Editing a minibinder against SufBD

The target is the SufBD protein from Eubacteriales, or possibly one domain of it: MEDLDQLVANLTAPVNKVGCGAMRELEAIAQTSDQVYPYFDHFLALLDHPNSLVRNRALTLAAQNARWDGEGKLDRDLDRYLAHINDEKPITARQCIQNLSHILAAKPHLAPKIREALEGADFTRYPDSMAPLLQRDAIKILKQIDAISEIDRNEQ

The starting design is a 66-residue minibinder: DELVKEAQELIEWMEGMGFRKSLIRAAKRLKKKLKNGEADKDDLAAMVDKAFDLLEKGEHSDDDDD

In silico complex, binder last:
Amino acid sequence: MEDLDQLVANLTAPVNKVGCGAMRELEAIAQTSDQVYPYFDHFLALLDHPNSLVRNRALTLAAQNARWDGEGKLDRDLDRYLAHINDEKPITARQCIQNLSHILAAKPHLAPKIREALEGADFTRYPDSMAPLLQRDAIKILKQIDAISEIDRNEQ
Amino acid sequence: DELVKEAQELIEWMEGMGFRKSLIRAAKRLKKKLKNGEADKDDLAAMVDKAFDLLEKGEHSDDDDD
Repeated sequence: MEDLDQLVANLTAPVNKVGCGAMRELEAIAQTSDQVYPYFDHFLALLDHPNSLVRNRALTLAAQNARWDGEGKLDRDLDRYLAHINDEKPITARQCIQNLSHILAAKPHLAPKIREALEGADFTRYPDSMAPLLQRDAIKILKQIDAISEIDRNEQ
Repeated sequence: DELVKEAQELIEWMEGMGFRKSLIRAAKRLKKKLKNGEADKDDLAAMVDKAFDLLEKGEHSDDDDD
């Protein structure tokens, strides 16, 4: 319990190695247990952090704990999460998009809203070195969403 | 100049995600080449793509990384 409090506090540590280490430990715990889930609202609050590395950690941890989010906290704040598809930092936007794969696996009912956000994104706002990579990431997620929609249609 | 800023952002991200020092050094060398006109946007895109691929596979860091 106290170890988890310290790991979560370390997500905003000024030394990047400490923050990265904390994120990796919290991710590992989330793979096999819901012990980190009580901090879910804290991760959602960090999505607004001015430091993009902290936002990256928040995006990752929220997505990794979506499987434990039976209370629908991510569903409630989904617009805040999806806003980072258009994050001011293109690398952070890319991490947001890639993490949508984990969210879709845990919460396929969110697919329509995720599709809308991806289809509405304008990646030409990013430099030429990054824009094609974001587009490729978005297409990969849209294909995952298409597969979910095909399954739902077949079960009706 | 814009490519150099993008390379610096990549380096900072790699440091924040715990990439091993050899990969961070490669990104820093690319930044120097971009500054000197010895690399272009395709080289930067390739480095970004490689970094994300290694991160996804969990191959970006080593336990022995100093």

All structures and all gains or losses in binding described here are computed predictions, and none has been checked by experiment.

1. The variant p.Trp13Gln/p.Phe52Tyr is predicted to be harmful. In the starting design, Trp13 on binder helix 1 lies against target Leu53, Ile91 and Gln95 and hydrogen-bonds to that glutamine. Phe52 on binder helix 3 rests on target Ile91, Arg94, Gln95 and Gln98. The variant cannot be placed reliably on the target. Removing one aromatic ring and adding a hydroxyl to the other may spoil their shared packing around target Ile91, though either edit could be responsible. The starting design remains the current lead.

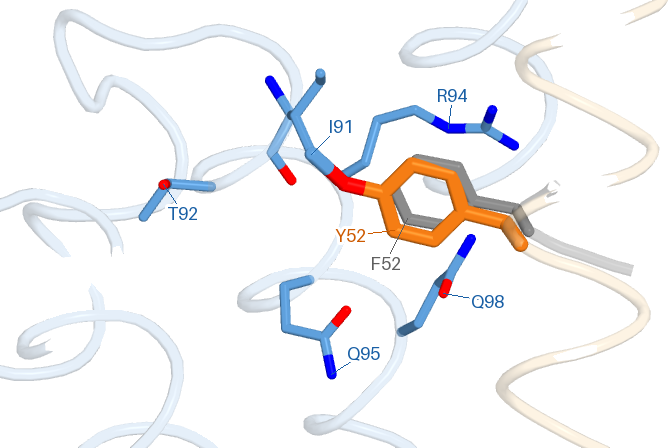
Close-up of p.Phe52Tyr with target Ile91, Arg94, Gln95 and Gln98, showing the old side chain in gray, the new one in orange and target residues in blue. These views use one predicted model apiece and draw its polar contacts as dashes; a bond that most other predictions lack is treated as absent in the text.

2. The pair p.Glu15Lys/p.Asp49Glu is predicted to be neutral. Binder position 15, on helix 1, only grazes target Asn16 with either charge. On helix 3, Asp49 forms salt bridges with target Arg94 and Arg136, whereas the longer glutamate keeps the Arg136 bridge, gives up Arg94 and leans on target Leu133. The loss and gain may offset each other. Neither edit is kept.

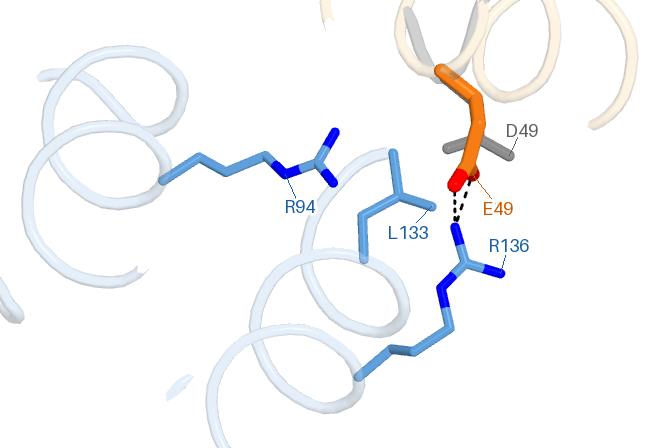
The edit p.Asp49Glu beside target Arg94, Leu133 and Arg136.

3. With p.Glu9Ala/p.Phe52Tyr, predicted affinity falls. Glu9 on binder helix 1 makes a salt bridge with target Lys89, which alanine cannot do, and tyrosine again puts a polar group on the ring at position 52. No dependable binding arrangement emerges. Tyr52 is common to both setbacks so far, but its partner edits also remove contacts, so the blame cannot be assigned. The current lead is unchanged.

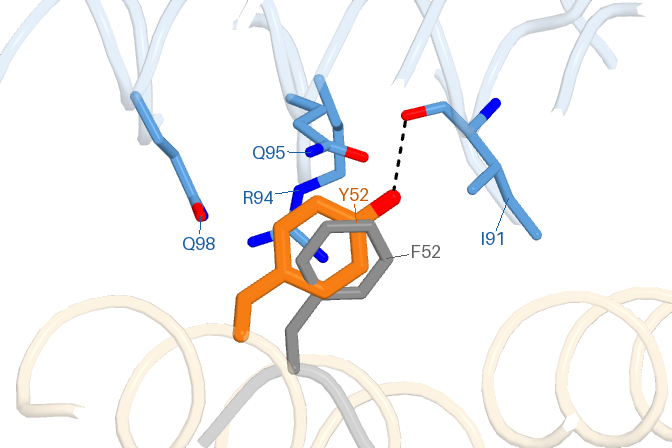
The edit p.Phe52Tyr among target Ile91, Arg94, Gln95 and Gln98.

4. The variant p.Gly16Phe/p.Met17Gln is a better predicted binder. Gly16 on binder helix 1 has no side chain and only skims the target. Phenylalanine settles against target Leu53, Val54 and Arg57, and a hydrogen bond involving the backbone links it to Arg57. Next door, Gln17 trades methionine's packing on target Met23 for a hydrogen bond to target Gln95. Covering an unused, largely nonpolar patch is a plausible source of the gain, although the edits are not tested separately. Both enter the current lead.

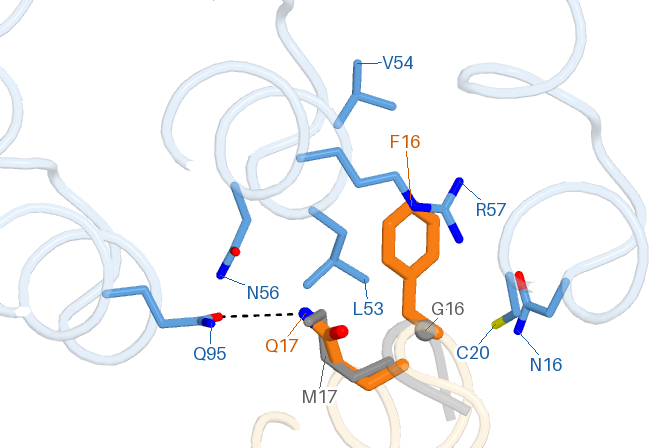
The edits p.Gly16Phe/p.Met17Gln with target Leu53, Val54, Arg57 and Gln95.

5. The combination p.Glu12Pro/p.Glu15Val is predicted to be deleterious. Both helix 1 positions touch the target only lightly, before and after. Their neighbours change more: binder Trp13 stops packing on target Gln95, and binder Phe16 shifts toward target Cys20 and Asn56, losing Val54 and the hydrogen bond to Arg57. Proline interrupts helical hydrogen bonding and valine is a poor helix former, so the edits may distort the helix that presents these rings. They are dropped.

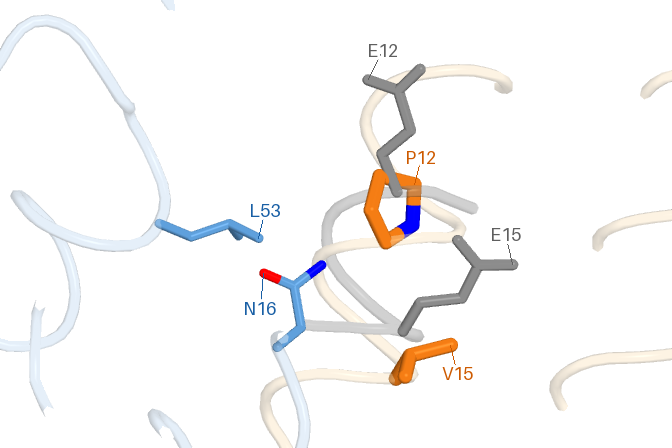
The edits p.Glu12Pro/p.Glu15Val near target Asn16 and Leu53.

6. For p.Phe52Ile/p.Glu56Ile, predicted affinity falls sharply, and the model finds no trustworthy placement. Isoleucine is hydrophobic, but probably too short and branched to cover target Ile91, Arg94, Gln95 and Gln98 as the ring of binder Phe52 does. Glu56, also on helix 3, forms a salt bridge with target Lys140 in the starting design but only brushes it in the current lead. That makes position 52 the likelier cause, without proving it. Both edits are discarded.

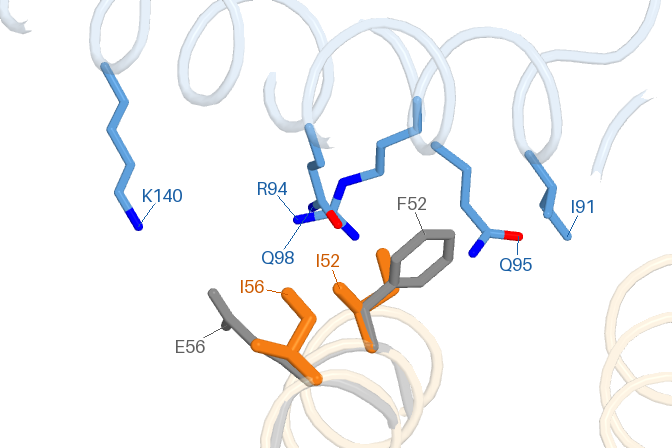
The variant p.Phe52Ile/p.Glu56Ile laid onto the earlier design's pose, with target Ile91, Arg94, Gln95, Gln98 and Lys140.

7. The single edit p.Glu6Asp is predicted to be harmful. Like glutamate, aspartate at this helix 1 position sits against target Pro127 and hydrogen-bonds to target Ser129. Two turns along, however, binder Trp13 loses its packing and hydrogen bond with target Gln95. Perhaps the helix must shift for the shorter side chain to reach the same partners. Glu6 stays.

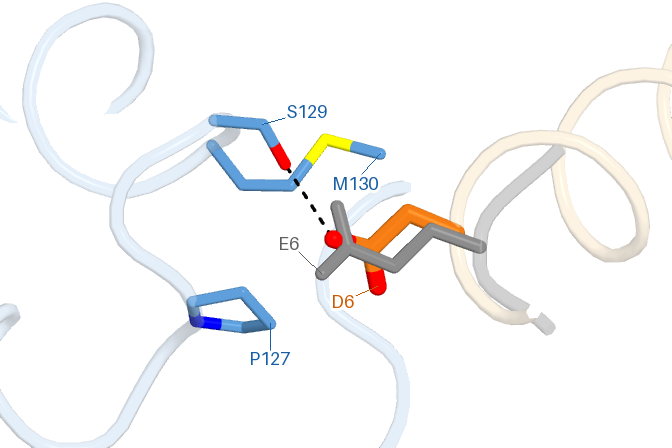
The edit p.Glu6Asp beside target Pro127, Ser129 and Met130.

8. The variant p.Glu9Lys/p.Glu15Ile is a much poorer predicted binder, with no reliable position on the target. Binder Lys9 replaces the salt bridge to target Lys89 with a like charge, which would be expected to repel it. Binder Glu15 has only glancing contact with target Asn16 and Cys20, so the reversal at position 9 is the more obvious suspect, though isoleucine may contribute. The current lead stands.

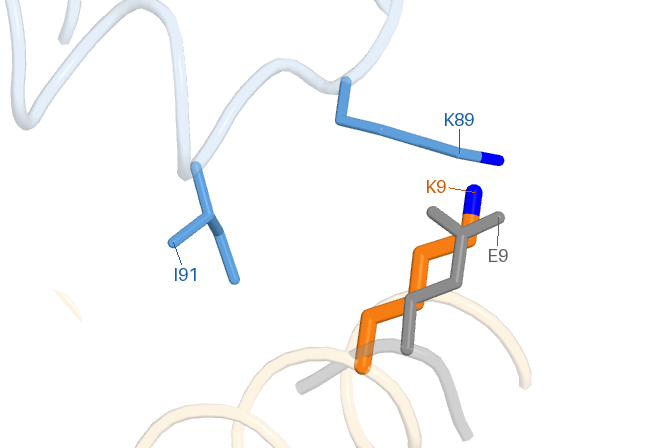
The edit p.Glu9Lys with target Lys89 and Ile91.

9. Predicted affinity falls with p.Glu6Arg/p.Ala45Tyr. Binder Glu6 fits against target Pro127 and Ser129, while Ala45 on binder helix 3 just reaches target Ser129 and Leu133. The variant's placement is too uncertain to read new contacts from it. Arginine may be unable to mimic glutamate's hydrogen bond, tyrosine may crowd the target loop, or both. Neither is carried forward.

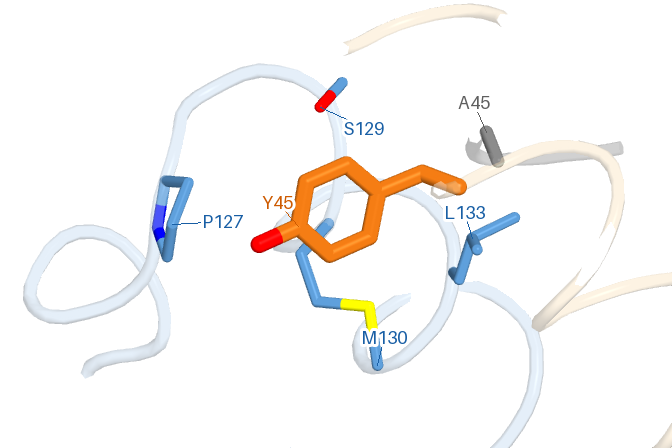
The edit p.Ala45Tyr near target Pro127, Ser129, Met130 and Leu133.

10. The pair p.Glu6Asn/p.Phe16Met is predicted to be deleterious. Binder Asn6 lets go of target Pro127 and Ser129 and merely grazes target Ile91. Binder Met16 still lies against target Arg57, without the hydrogen bond, but leaves Leu53 and Val54 for Cys20, Met23 and Asn56. Binder Val48 gains contact with target Ile91, yet binder Glu9 loses its salt bridge and Trp13 stops packing on target Leu53 and Gln95. Helix 1 seems to slip when both sites change, and the variant is set aside.

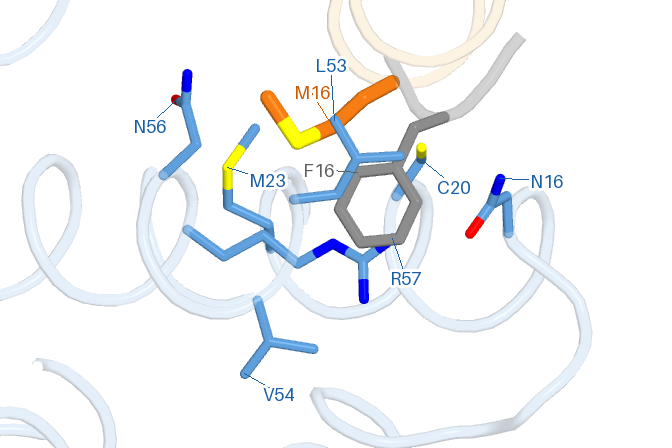
The edit p.Phe16Met with target Cys20, Met23, Leu53, Val54, Asn56 and Arg57.

11. On its own, p.Phe52Trp gives a poorer predicted binder. The larger ring keeps target Arg94, Gln95 and Gln98 but loses Ile91. Binder Trp13 also comes away from target Leu53 and Gln95, and binder Phe16 exchanges target Val54 for Cys20. Together with the tyrosine and isoleucine variants, this suggests that the site suits phenylalanine's particular size and shape. Phe52 is retained.

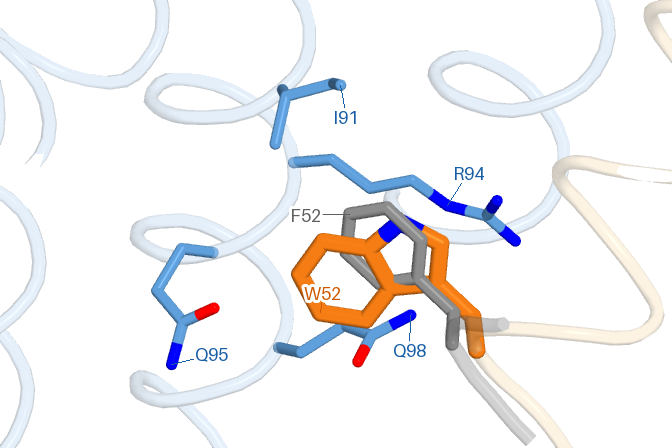
The edit p.Phe52Trp among target Ile91, Arg94, Gln95 and Gln98.

12. The edit p.Glu56Arg is predicted to be beneficial. Binder Glu56 only brushes target Lys140, and arginine makes no lasting contact with the target, so the contacts do not explain the gain. An effect on the binder's own helix or charge balance is possible. Arg56 joins the current lead.

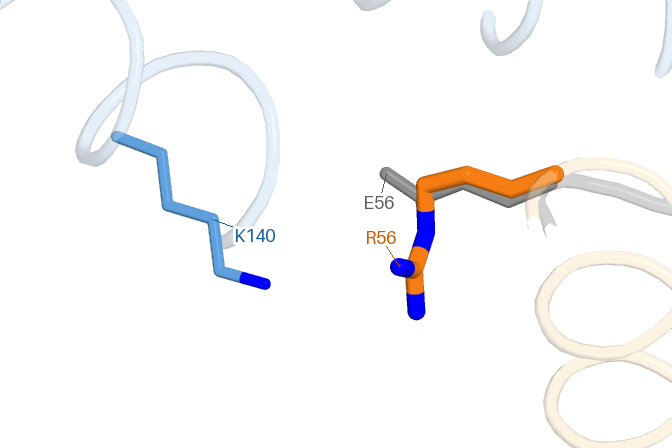
The edit p.Glu56Arg near target Lys140.

13. The swap p.Lys32Arg is predicted to be harmless, though it brings no gain. Position 32 lies on binder helix 2, and neither side chain engages the target steadily. Keeping the same charge away from the interface would be expected to matter little. The current lead keeps Lys32.

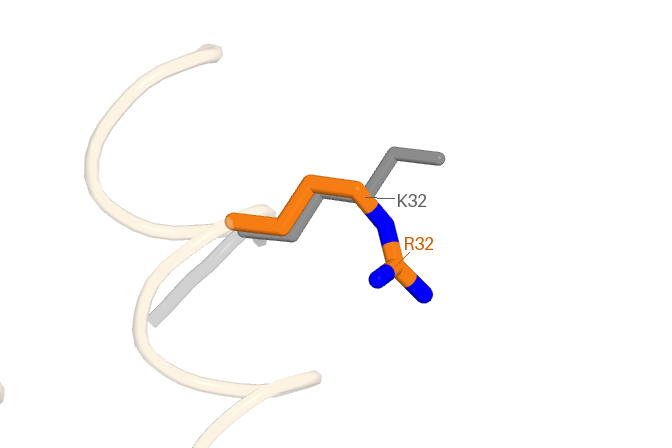
The edit p.Lys32Arg, with no target residue close enough to draw.

14. With p.Met47Ala, predicted affinity is essentially unchanged. Although position 47 is on binder helix 3 among interface residues, neither methionine nor alanine holds a contact with the target, which probably explains the tolerance. The edit is not adopted.

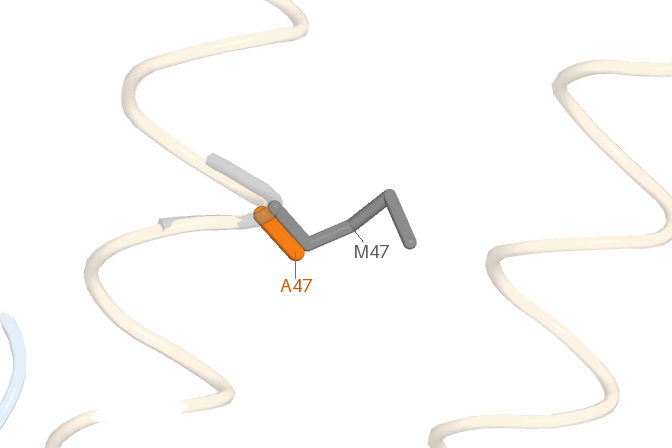
The edit p.Met47Ala, with no target residue near enough to be shown.

15. The edit p.Leu44Val is predicted to be helpful. In the current lead, Leu44 on binder helix 3 makes only marginal contact with target Ser129, whereas valine packs against it. The smaller side chain may let this end of the helix sit more snugly against the target loop. Val44 is carried forward.

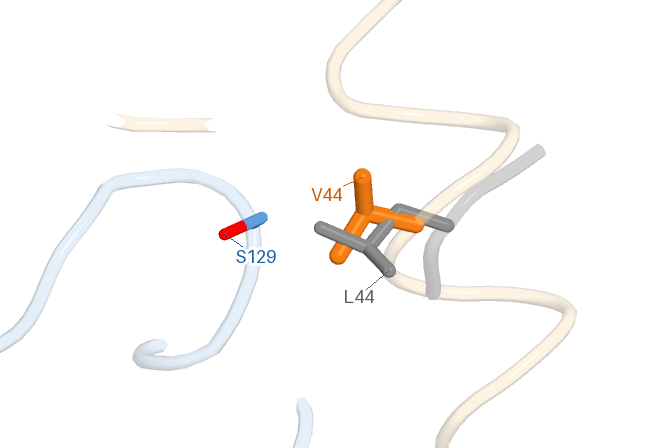
The edit p.Leu44Val beside target Ser129.

16. Predicted affinity rises with p.Gln17Arg/p.Ala45Ser. Binder Gln17 by now only skims target Cys20, Asn56 and Gln95. Arginine lays its long chain on target Met23 and forms a salt bridge with target Glu27. Binder Ala45 rests on target Ser129, while serine hydrogen-bonds to that residue's backbone and packs on target Leu133. Binder Lys41 also gains contact with target Asp128, although Phe52 loses target Gln98. Each edit adds a well-matched polar interaction, so either or both may account for the gain. Both enter the current lead.

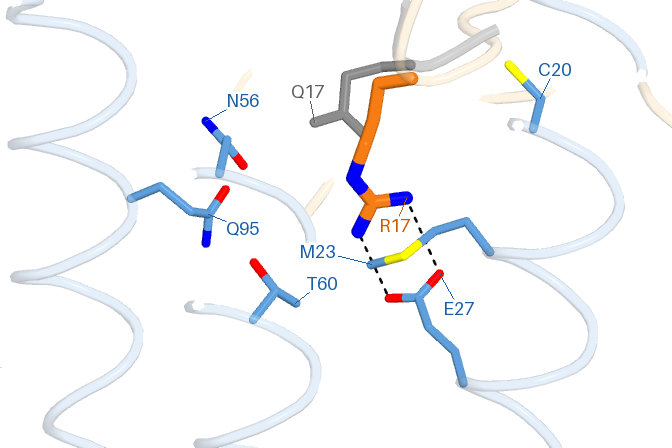
The edit p.Gln17Arg with target Cys20, Met23, Glu27, Asn56 and Gln95.

The best design overall carries p.Gly16Phe/p.Met17Arg/p.Leu44Val/p.Ala45Ser/p.Glu56Arg. It is a far better predicted binder than the starting design, and its interface is modelled with confidence.

Its sequence is: DELVKEAQELIEWMEFRGFRKSLIRAAKRLKKKLKNGEADKDDVSAMVDKAFDLLRKGEHSDDDDD

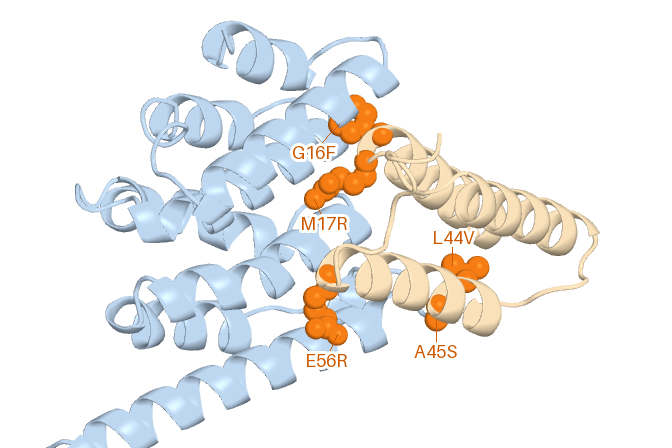
The whole final complex, with the target in pale blue, the binder in pale orange and side chains that differ from the start as orange spheres.

Against this target, the predictions favor a nonpolar centre presented by binder helices 1 and 3. Binder Leu10, Trp13 and Phe52 gather around target Ile91, Trp13 and Phe16 cover target Leu53, and Val48 rests on target Met130 and Leu133. Aromatic rings appear to suit positions 13 and 16, and phenylalanine fares best of the residues tried at 52.

Around that centre, they favor complementary charges: binder Glu9 for target Lys89, an acid at 49 for target Arg136 and, with aspartate, Arg94, and Arg17 for target Glu27. Target Ser129 is best met by a full-length glutamate at binder position 6 and compact side chains at 44 and 45, valine and serine. Arginine is preferred at 56 for reasons the contacts leave open.

The predictions argue against shortening Glu6 or enlarging Phe52 to tryptophan. Less directly, since these come from paired edits, they also discourage a positive charge facing target Lys89, a bulky residue at binder position 45 and proline within helix 1.